# Fitting a helical minibinder to a stress-response A/B barrel protein

A binder that covers a partly polar surface has a chemical problem: it must bury hydrocarbon while leaving charged and hydrogen-bonding groups with suitable partners. This site, on a stress-response A/B barrel domain-containing protein from Atheliaceae, mixes those groups across helices, loops and a strand. The binder is an 80-residue helical protein.

All structures here are computed, and every verdict on binding comes from a predicted interface score rather than a measurement.

Target sequence: MAIVHALIVKGKAEAIANPDLFASKVIAGFATVDIVKSVRAGYSINGAEQHKGYNFTLLLEFEDEAALKTYLEAPELKAKKAEFLDPLVEDIIIIDFKY

Starting binder: MSEEERELRRTLRMLRRQMRTLEPALRVAIRVLEQAEAAGENDEANRAQILEVIDTAKGILEASRAQYRRVMRELRKVLQ

Predicted structure:
Amino acid sequence: MAIVHALIVKGKAEAIANPDLFASKVIAGFATVDIVKSVRAGYSINGAEQHKGYNFTLLLEFEDEAALKTYLEAPELKAKKAEFLDPLVEDIIIIDFKY
Amino acid sequence: MSEEERELRRTLRMLRRQMRTLEPALRVAIRVLEQAEAAGENDEANRAQILEVIDTAKGILEASRAQYRRVMRELRKVLQ
């Protein structure tokens, strides 16, 4: 069973010159976290009427809940968010789920 | 299999996943640079921003490849 830690981001539209470039930067920043099974990120392809301004999503996959807990307690998490996410962020919804 | 062999194989799987994640991200960033230059709308600040992303992804990818080779050498020693 895998765990997905989803960060659904309401982005500051004026801070993003190129959505694909930003997604690549976020993926590269989080790719080095060794307990993460996969990193995927992308900008919405649909309109604001559906996404309500939450236009960017980062998906981190973990093997189990213990791996997610280890990641959430990792000291370097704060620095990665500050460097790679915070410049864009107006608001974040976090959803953790199993599949 | 020994515990040492098991750990080395786990590290190789992790590095392979890391490279598989970074390779498409690097290709996208390179494509963004190519498109911006072709469009003629790539001022100095925008170009620097794109190059920073390329350099970051490329640096991490190259480091991962180098570590993969080192771990492969170690695994071969363990299997002898």
């Amino acid at each position: 069973m895998a765990i997905v830690h989803a960060l659904i981001v309401k982005g500051k539209a004026e801070a993003i010159a190129n959505p694909d470039l930003f997604a690549s930067k976020v993926i590269a920043g989080f790719a080095t976290v060794d307990i993460v099974k996969s990193v995927r990120a992308g900008y919405s392809i649909n309109g604001a009427e559906q996404h309500k301004g939450y236009n960017f999503t980062l998906l981190l996959e973990f093997e189990d809940e213990a791996a997610l807990k280890t990641y959430l307690e990792a000291p370097e998490l704060k620095a990665k968010k500050a460097e790679f996410l915070d410049p864009l962020v107006e608001d974040i919804i976090i959803i953790d789920f199993k599949y | 299999m020994s515990e040492e062999e098991r750990e080395l194989r786990r590290t190789l799987r992790m590095l392979r996943r890391q490279m598989r994640t970074l390779e498409p991200a690097l290709r996208v960033a390179i494509r963004v640079l190519e498109q911006a230059e072709a469009a003629g709308e790539n001022d100095e600040a925008n170009r620097a921003q794109i190059l920073e992303v390329i350099d970051t992804a490329k640096g991490i990818l190259e480091a991962s490849r180098a570590q993969y080779r080192r771990v492969m050498r170690e695994l071969r020693k363990v299997l002898q």

Each step makes one change to the parent, meaning the best design so far, and compares the variant with it.

## The target's helix and neighbouring strand

Problem 1. How does V28H, which puts an imidazole ring on the binder's first helix, compare with the parent?

Solution. It is inferior by the score, so valine stays. Binder Val28 rests against target Asp20, whereas the histidine variant cannot be placed reliably on the target. The larger ring may be hard to accommodate, but there is no trustworthy structure to confirm this.

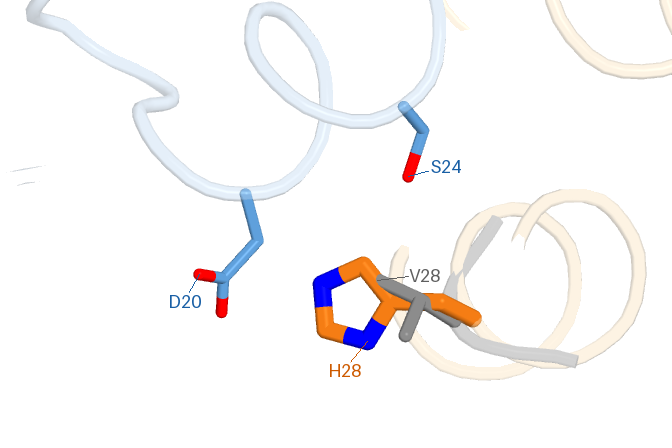
V28H beside target Asp20 and Ser24, with the old side chain gray, the new one orange and target residues blue. Each close-up shows one of several predicted models, with close polar atoms joined by dashes; the text follows the consensus of the predictions, so the two can differ.

Problem 2. What happens when I60K puts a charged side chain on the binder's second helix?

Solution. The variant is far superior by the score and becomes the parent. Binder Ile60 simply lies against target Thr32. Lysine keeps that contact and adds a hydrogen bond to the backbone of target Ala28. Its hydrocarbon stem can pack while its amine donates to a carbonyl, a combination that apparently outweighs the nearby positive charge of target Lys80.

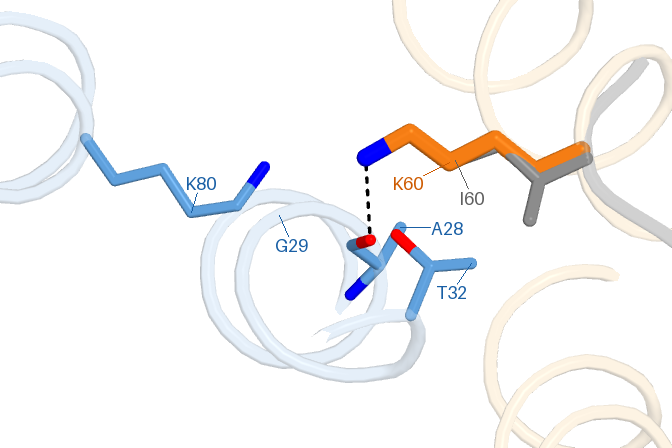
I60K with target Ala28, Gly29, Thr32 and Lys80.

Problem 3. How does T21Y, a large aromatic change on the first helix, fare?

Solution. By the score it is far inferior, and the parent stands. Binder Thr21 sits against target Ala31. Tyrosine instead reaches target Ser38 and Val39, hydrogen-bonding to the serine. These new contacts seem a poor exchange for the close fit of a small residue against alanine.

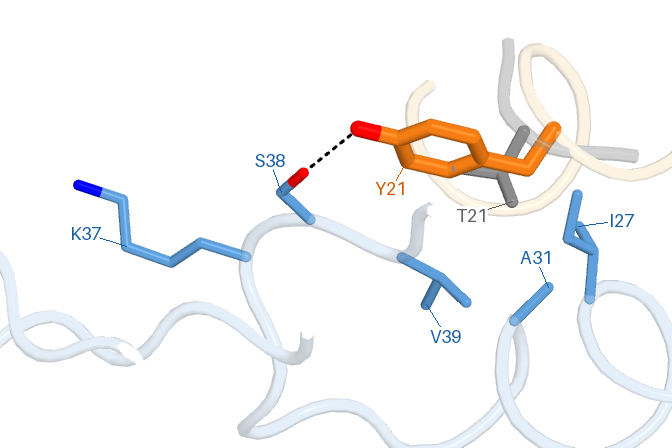
T21Y with target Ile27, Ala31, Lys37, Ser38 and Val39.

Problem 4. V32T replaces a methyl group with a hydroxyl on the first helix. What follows?

Solution. The score is about level, and the change is not kept. In this parent, binder Val32 only grazes target Asn18, Asp20 and Leu21, and threonine likewise brushes Asn18 and Leu21. Elsewhere, binder Gln18 and Asn46 gain hydrogen bonds to target Asp34 and Asn18, respectively. Target Ser24 gains contact with binder Val28 but loses its contact with Val53 and its bond to the Ala25 backbone. These shifts may cancel out.

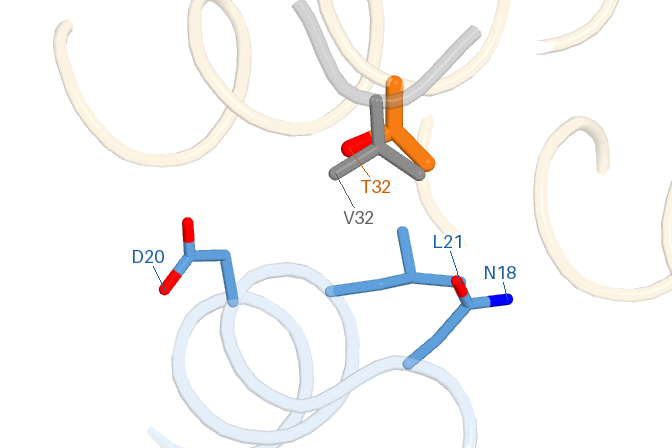
V32T near target Asn18, Asp20 and Leu21.

Problem 5. What does A29K, which lengthens and charges a first-helix side chain, do?

Solution. It gives a design far inferior by the score, so alanine remains. Binder Ala29 lightly touches target Leu21 and Ser24, and with lysine no dependable binding arrangement is predicted. Light contact need not mean spare room: alanine may occupy a gap too narrow for a long, charged residue.

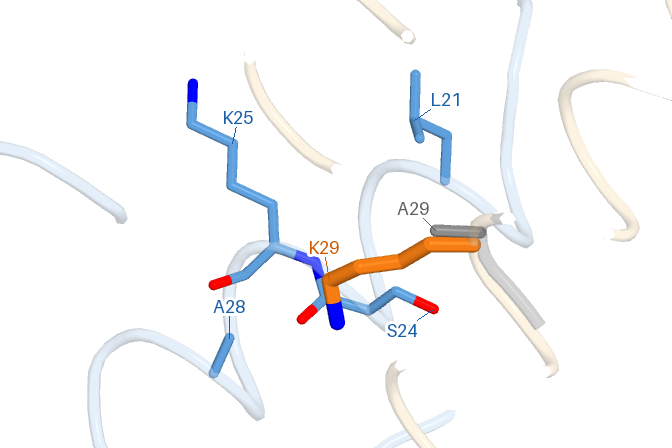
A29K laid onto the parent's pose, with target Leu21, Ser24, Lys25 and Ala28.

Problem 6. How does L22M, an exchange of hydrophobic residues on the first helix, rank?

Solution. Methionine is far inferior by the score and is dropped. Binder Leu22 covers target Ala28 and Ala31, while Met22 meets target Thr32 with the binder docked differently. Leucine's branched shape probably seats the helix over the two alanines in a way that a flexible, unbranched chain does not.

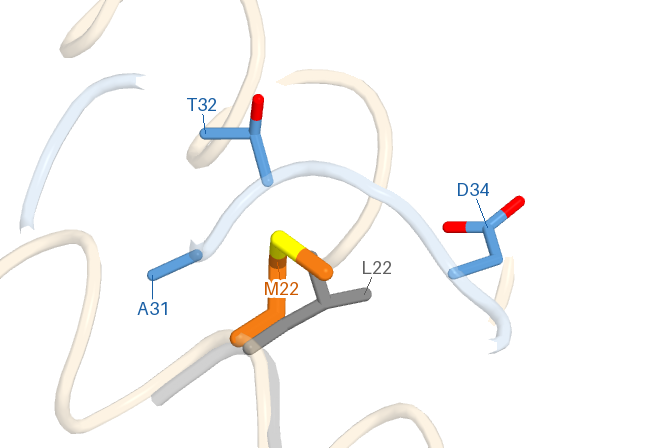
L22M with target Ala31, Thr32 and Asp34, the old binder laid onto the new pose.

Problem 7. P24E replaces a proline within the first helix with glutamate. What is the result?

Solution. The variant is far inferior by the score, and proline is retained. Neither residue touches the target consistently, and target Ser24 merely trades contact with binder Val53 for Val28. The contacts do not explain so large a drop, though an effect on helix shape or charge is possible.

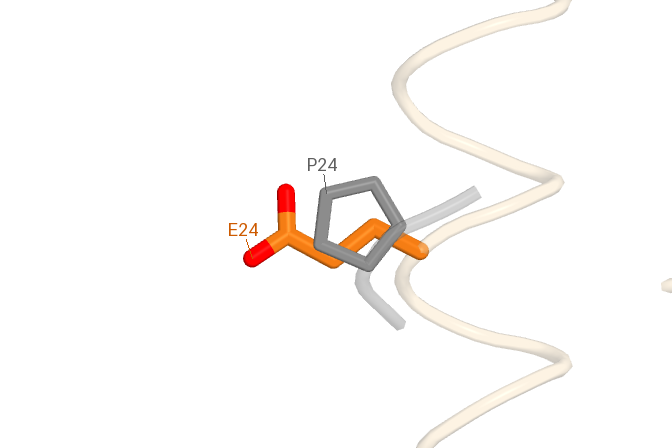
P24E, with no target residue close enough to be drawn.

Problem 8. What comes of T56L, which makes a second-helix position larger and nonpolar?

Solution. Superior by the score, this variant becomes the parent. Binder Thr56 has no lasting target contact, but leucine reaches target Ala28 and Phe84. Hydrogen bonds also appear from binder Gln18 to target Asp34 and from binder Lys60 to target Thr32. Leucine plausibly extends the buried surface over a methyl group and an aromatic ring, both natural partners for it.

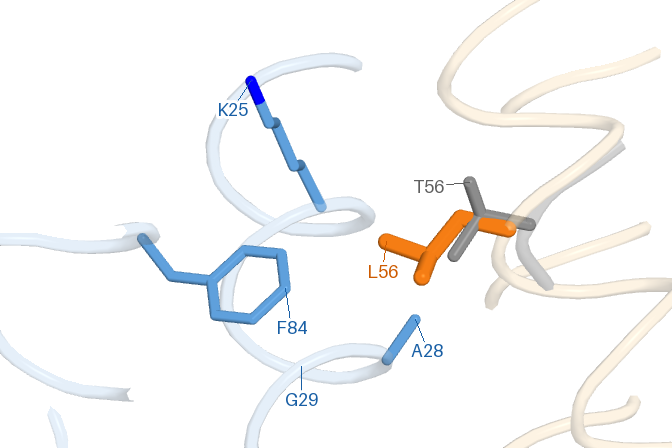
T56L with target Lys25, Ala28, Gly29 and Phe84.

## The target's loop and the rim of the site

Problem 9. How does Q18R, which adds a positive charge to the first helix, compare?

Solution. It scores about the same, so glutamine stays. Binder Gln18 already contacts target Thr32 and hydrogen-bonds to target Asp34. Arginine keeps the Thr32 contact, bonds to that residue's backbone and forms a salt bridge with Asp34. Replacing one satisfied polar interaction with another may bring little net gain.

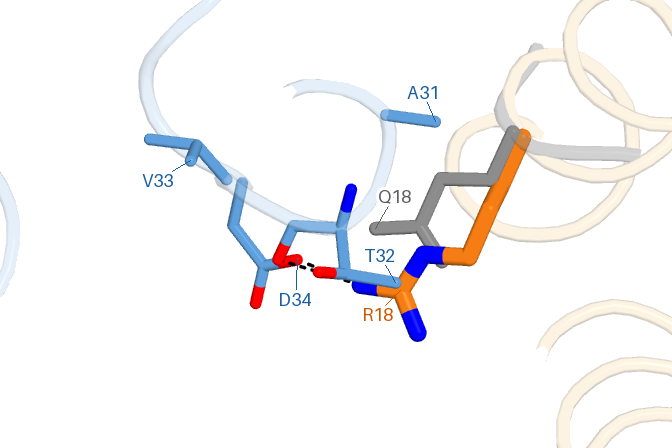
Q18R with target Ala31, Thr32, Val33 and Asp34.

Problem 10. What is the effect of V28T, a polar change of similar size on the first helix?

Solution. The two designs are roughly tied by the score, and the parent is kept. Threonine lies against target Asp20 just as valine does. Taken with the histidine result, this suggests that compact shape matters more at binder position 28 than being strictly nonpolar.

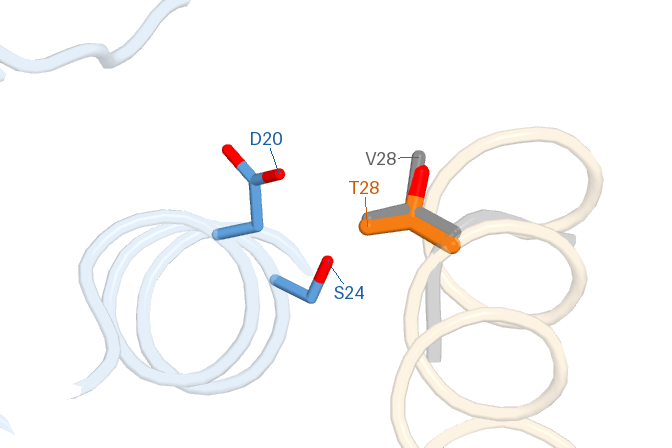
V28T beside target Asp20 and Ser24.

Problem 11. Where does S64Y, which adds a phenol ring to the second helix, rank?

Solution. It is inferior by the score and is set aside. Binder Ser64 just skims target Thr32, whereas tyrosine contacts target Val33 and hydrogen-bonds to the backbone of target Ala31. Binder Met14 gains contacts with target Val33 and Ile35, and binder Arg10 pairs with target Glu63. However, binder Thr21 leaves target Ala31, and the hydrogen bonds from binder Gln18 to target Asp34 and binder Lys60 to target Thr32 disappear. The ring seems to displace interactions worth more than those it brings.

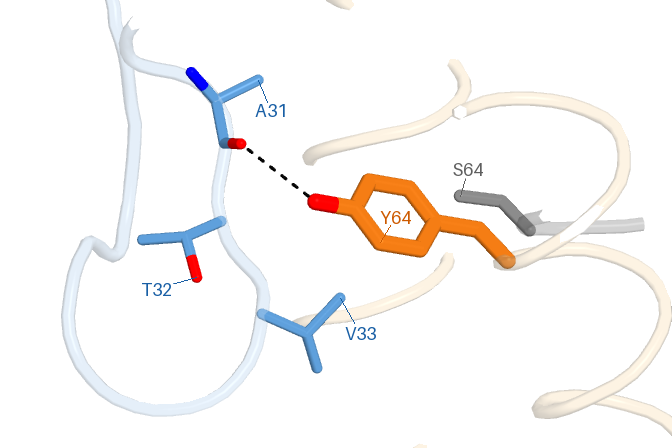
S64Y with target Ala31, Thr32 and Val33.

Problem 12. M14K exchanges a long neutral side chain on the first helix for a charged one. How does it do?

Solution. The score is essentially unchanged, and methionine remains. Both residues lie against target Asp34, with lysine adding a salt bridge. Binder Ala25 gains contact with target Ile27, but binder Gln18 loses its bond to Asp34. The aspartate appears to swap polar partners, which could explain the tie.

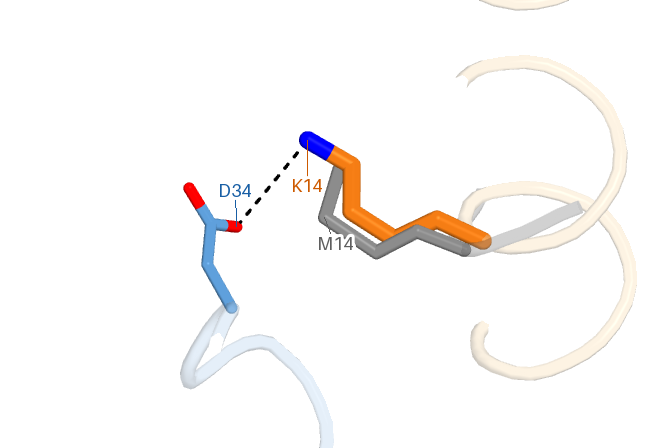
M14K beside target Asp34.

Problem 13. What happens with R17Y, from a basic to an aromatic residue on the first helix?

Solution. Tyrosine is inferior by the score, so arginine is kept. Binder Arg17 lies along target Lys37 and hydrogen-bonds to its backbone. Tyrosine contacts target Lys37 and Ser38 and bonds to the backbone of target Val39 instead, while binder Gln18 loses its bond to target Asp34. Flexible arginine may reach the strand with less disturbance than a rigid ring.

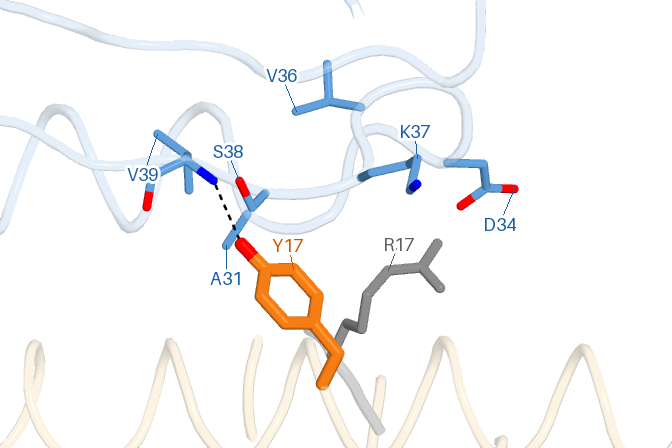
R17Y with target Asp34, Lys37, Ser38 and Val39 among the residues drawn.

## Along the binder's second helix

Problem 14. K60M keeps a long side chain but removes its charge. How does it compare?

Solution. The score rates it inferior, and lysine stays. In this parent, binder Lys60 hydrogen-bonds to target Thr32 and to the backbones of target Ala28 and Gly29. Methionine only leans on Ala28. Binder Gln18, Val53 and Leu56 also lose their interactions with target Asp34, Ser24 and Ala28, respectively. Since isoleucine and methionine both trail lysine, the amine's bonding probably outweighs any repulsion from target Lys80.

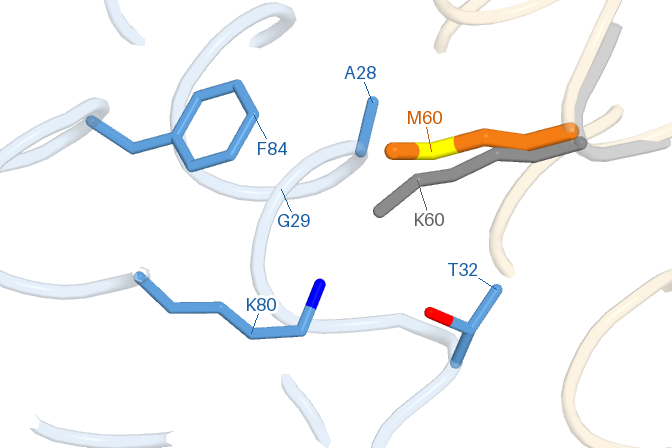
K60M with target Ala28, Gly29, Thr32, Lys80 and Phe84.

Problem 15. What does one extra carbon do in V53L?

Solution. The variant is far inferior by the score and is discarded. Binder Val53 nestles among target Leu21, Ser24 and Lys25, but with leucine the predicted placement of the binder becomes uncertain. Valine may already fill the available space.

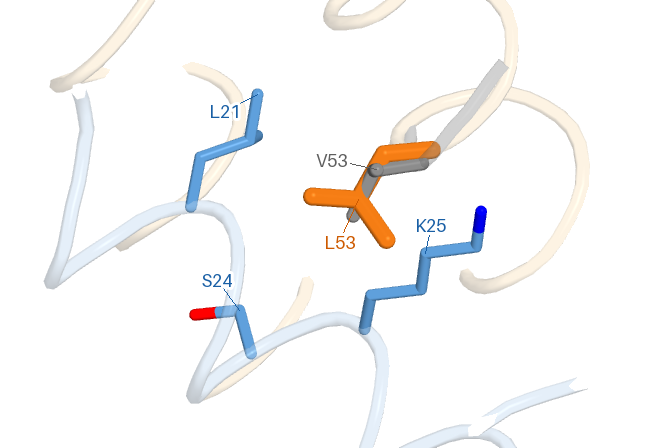
V53L laid onto the parent's pose, with target Leu21, Ser24 and Lys25.

Problem 16. How does a flexible, charged residue fare at the same position, in V53K?

Solution. It too is far inferior by the score, leaving valine in place. Again, no reliable complex is predicted. Lysine would bring a positive charge near target Lys25, but neutral leucine also fares badly, so excess length or the loss of valine's shape is the simpler inference.

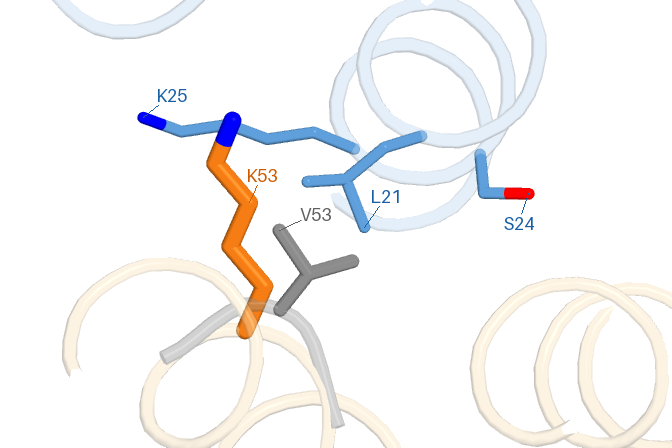
V53K laid onto the parent's pose, with target Leu21, Ser24 and Lys25.

Problem 17. What follows from Q67R, which adds a positive charge farther along this helix?

Solution. The change is superior by the score and is carried forward. Binder Gln67 makes no persistent target contact, whereas the longer arginine forms a salt bridge with target Asp34. Binder Lys60 gives up its bonds to the backbones of target Ala28 and Gly29 and settles against Gly29. Unlike the changes at binder positions 14 and 18, this one recruits a previously unengaged position, which may explain the gain.

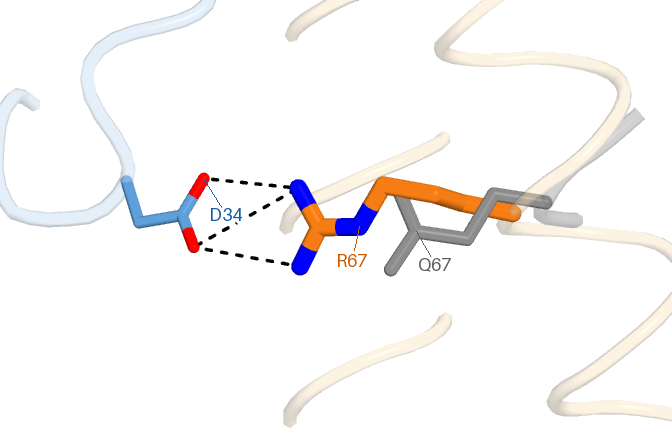
Q67R beside target Asp34.

## The whole interface

The best design combines I60K, T56L and Q67R. It is far superior to the start by the score, and its interface is predicted with confidence.

Final binder: MSEEERELRRTLRMLRRQMRTLEPALRVAIRVLEQAEAAGENDEANRAQILEVIDLAKGKLEASRARYRRVMRELRKVLQ

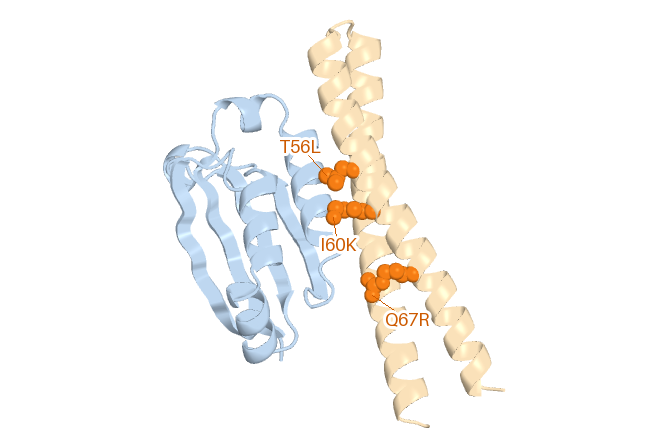
The final complex, with the target pale blue, the binder pale orange and side chains that differ from the start as orange spheres.

Along the target's helix, the predictions favor closely fitted, mostly nonpolar side chains. Binder Thr21 and Leu22 cover target Ala31, binder Ala25 meets target Ser24 and Ile27, and binder Ile50 and Val53 rest on target Leu21. Leucine at binder position 56 extends this surface to target Phe84, while positions 28 and 29 do best with small residues.

Toward the loop and strand, the predictions favor long hydrogen-bond donors: binder Lys60 for target Thr32, binder Arg17 for the backbone of target Lys37, and binder Gln18 and Arg67 for target Asp34. Adding positive charge at binder position 14 or 18 brings no clear predicted benefit.

They disfavor tyrosine at binder positions 17, 21 and 64, histidine at 28, lysine at 29, longer side chains at 53, methionine at 22, nonpolar residues at 60 and glutamate in place of Pro24. Overall, they favor a binder that preserves the snug central fit and reaches new partners from its second helix.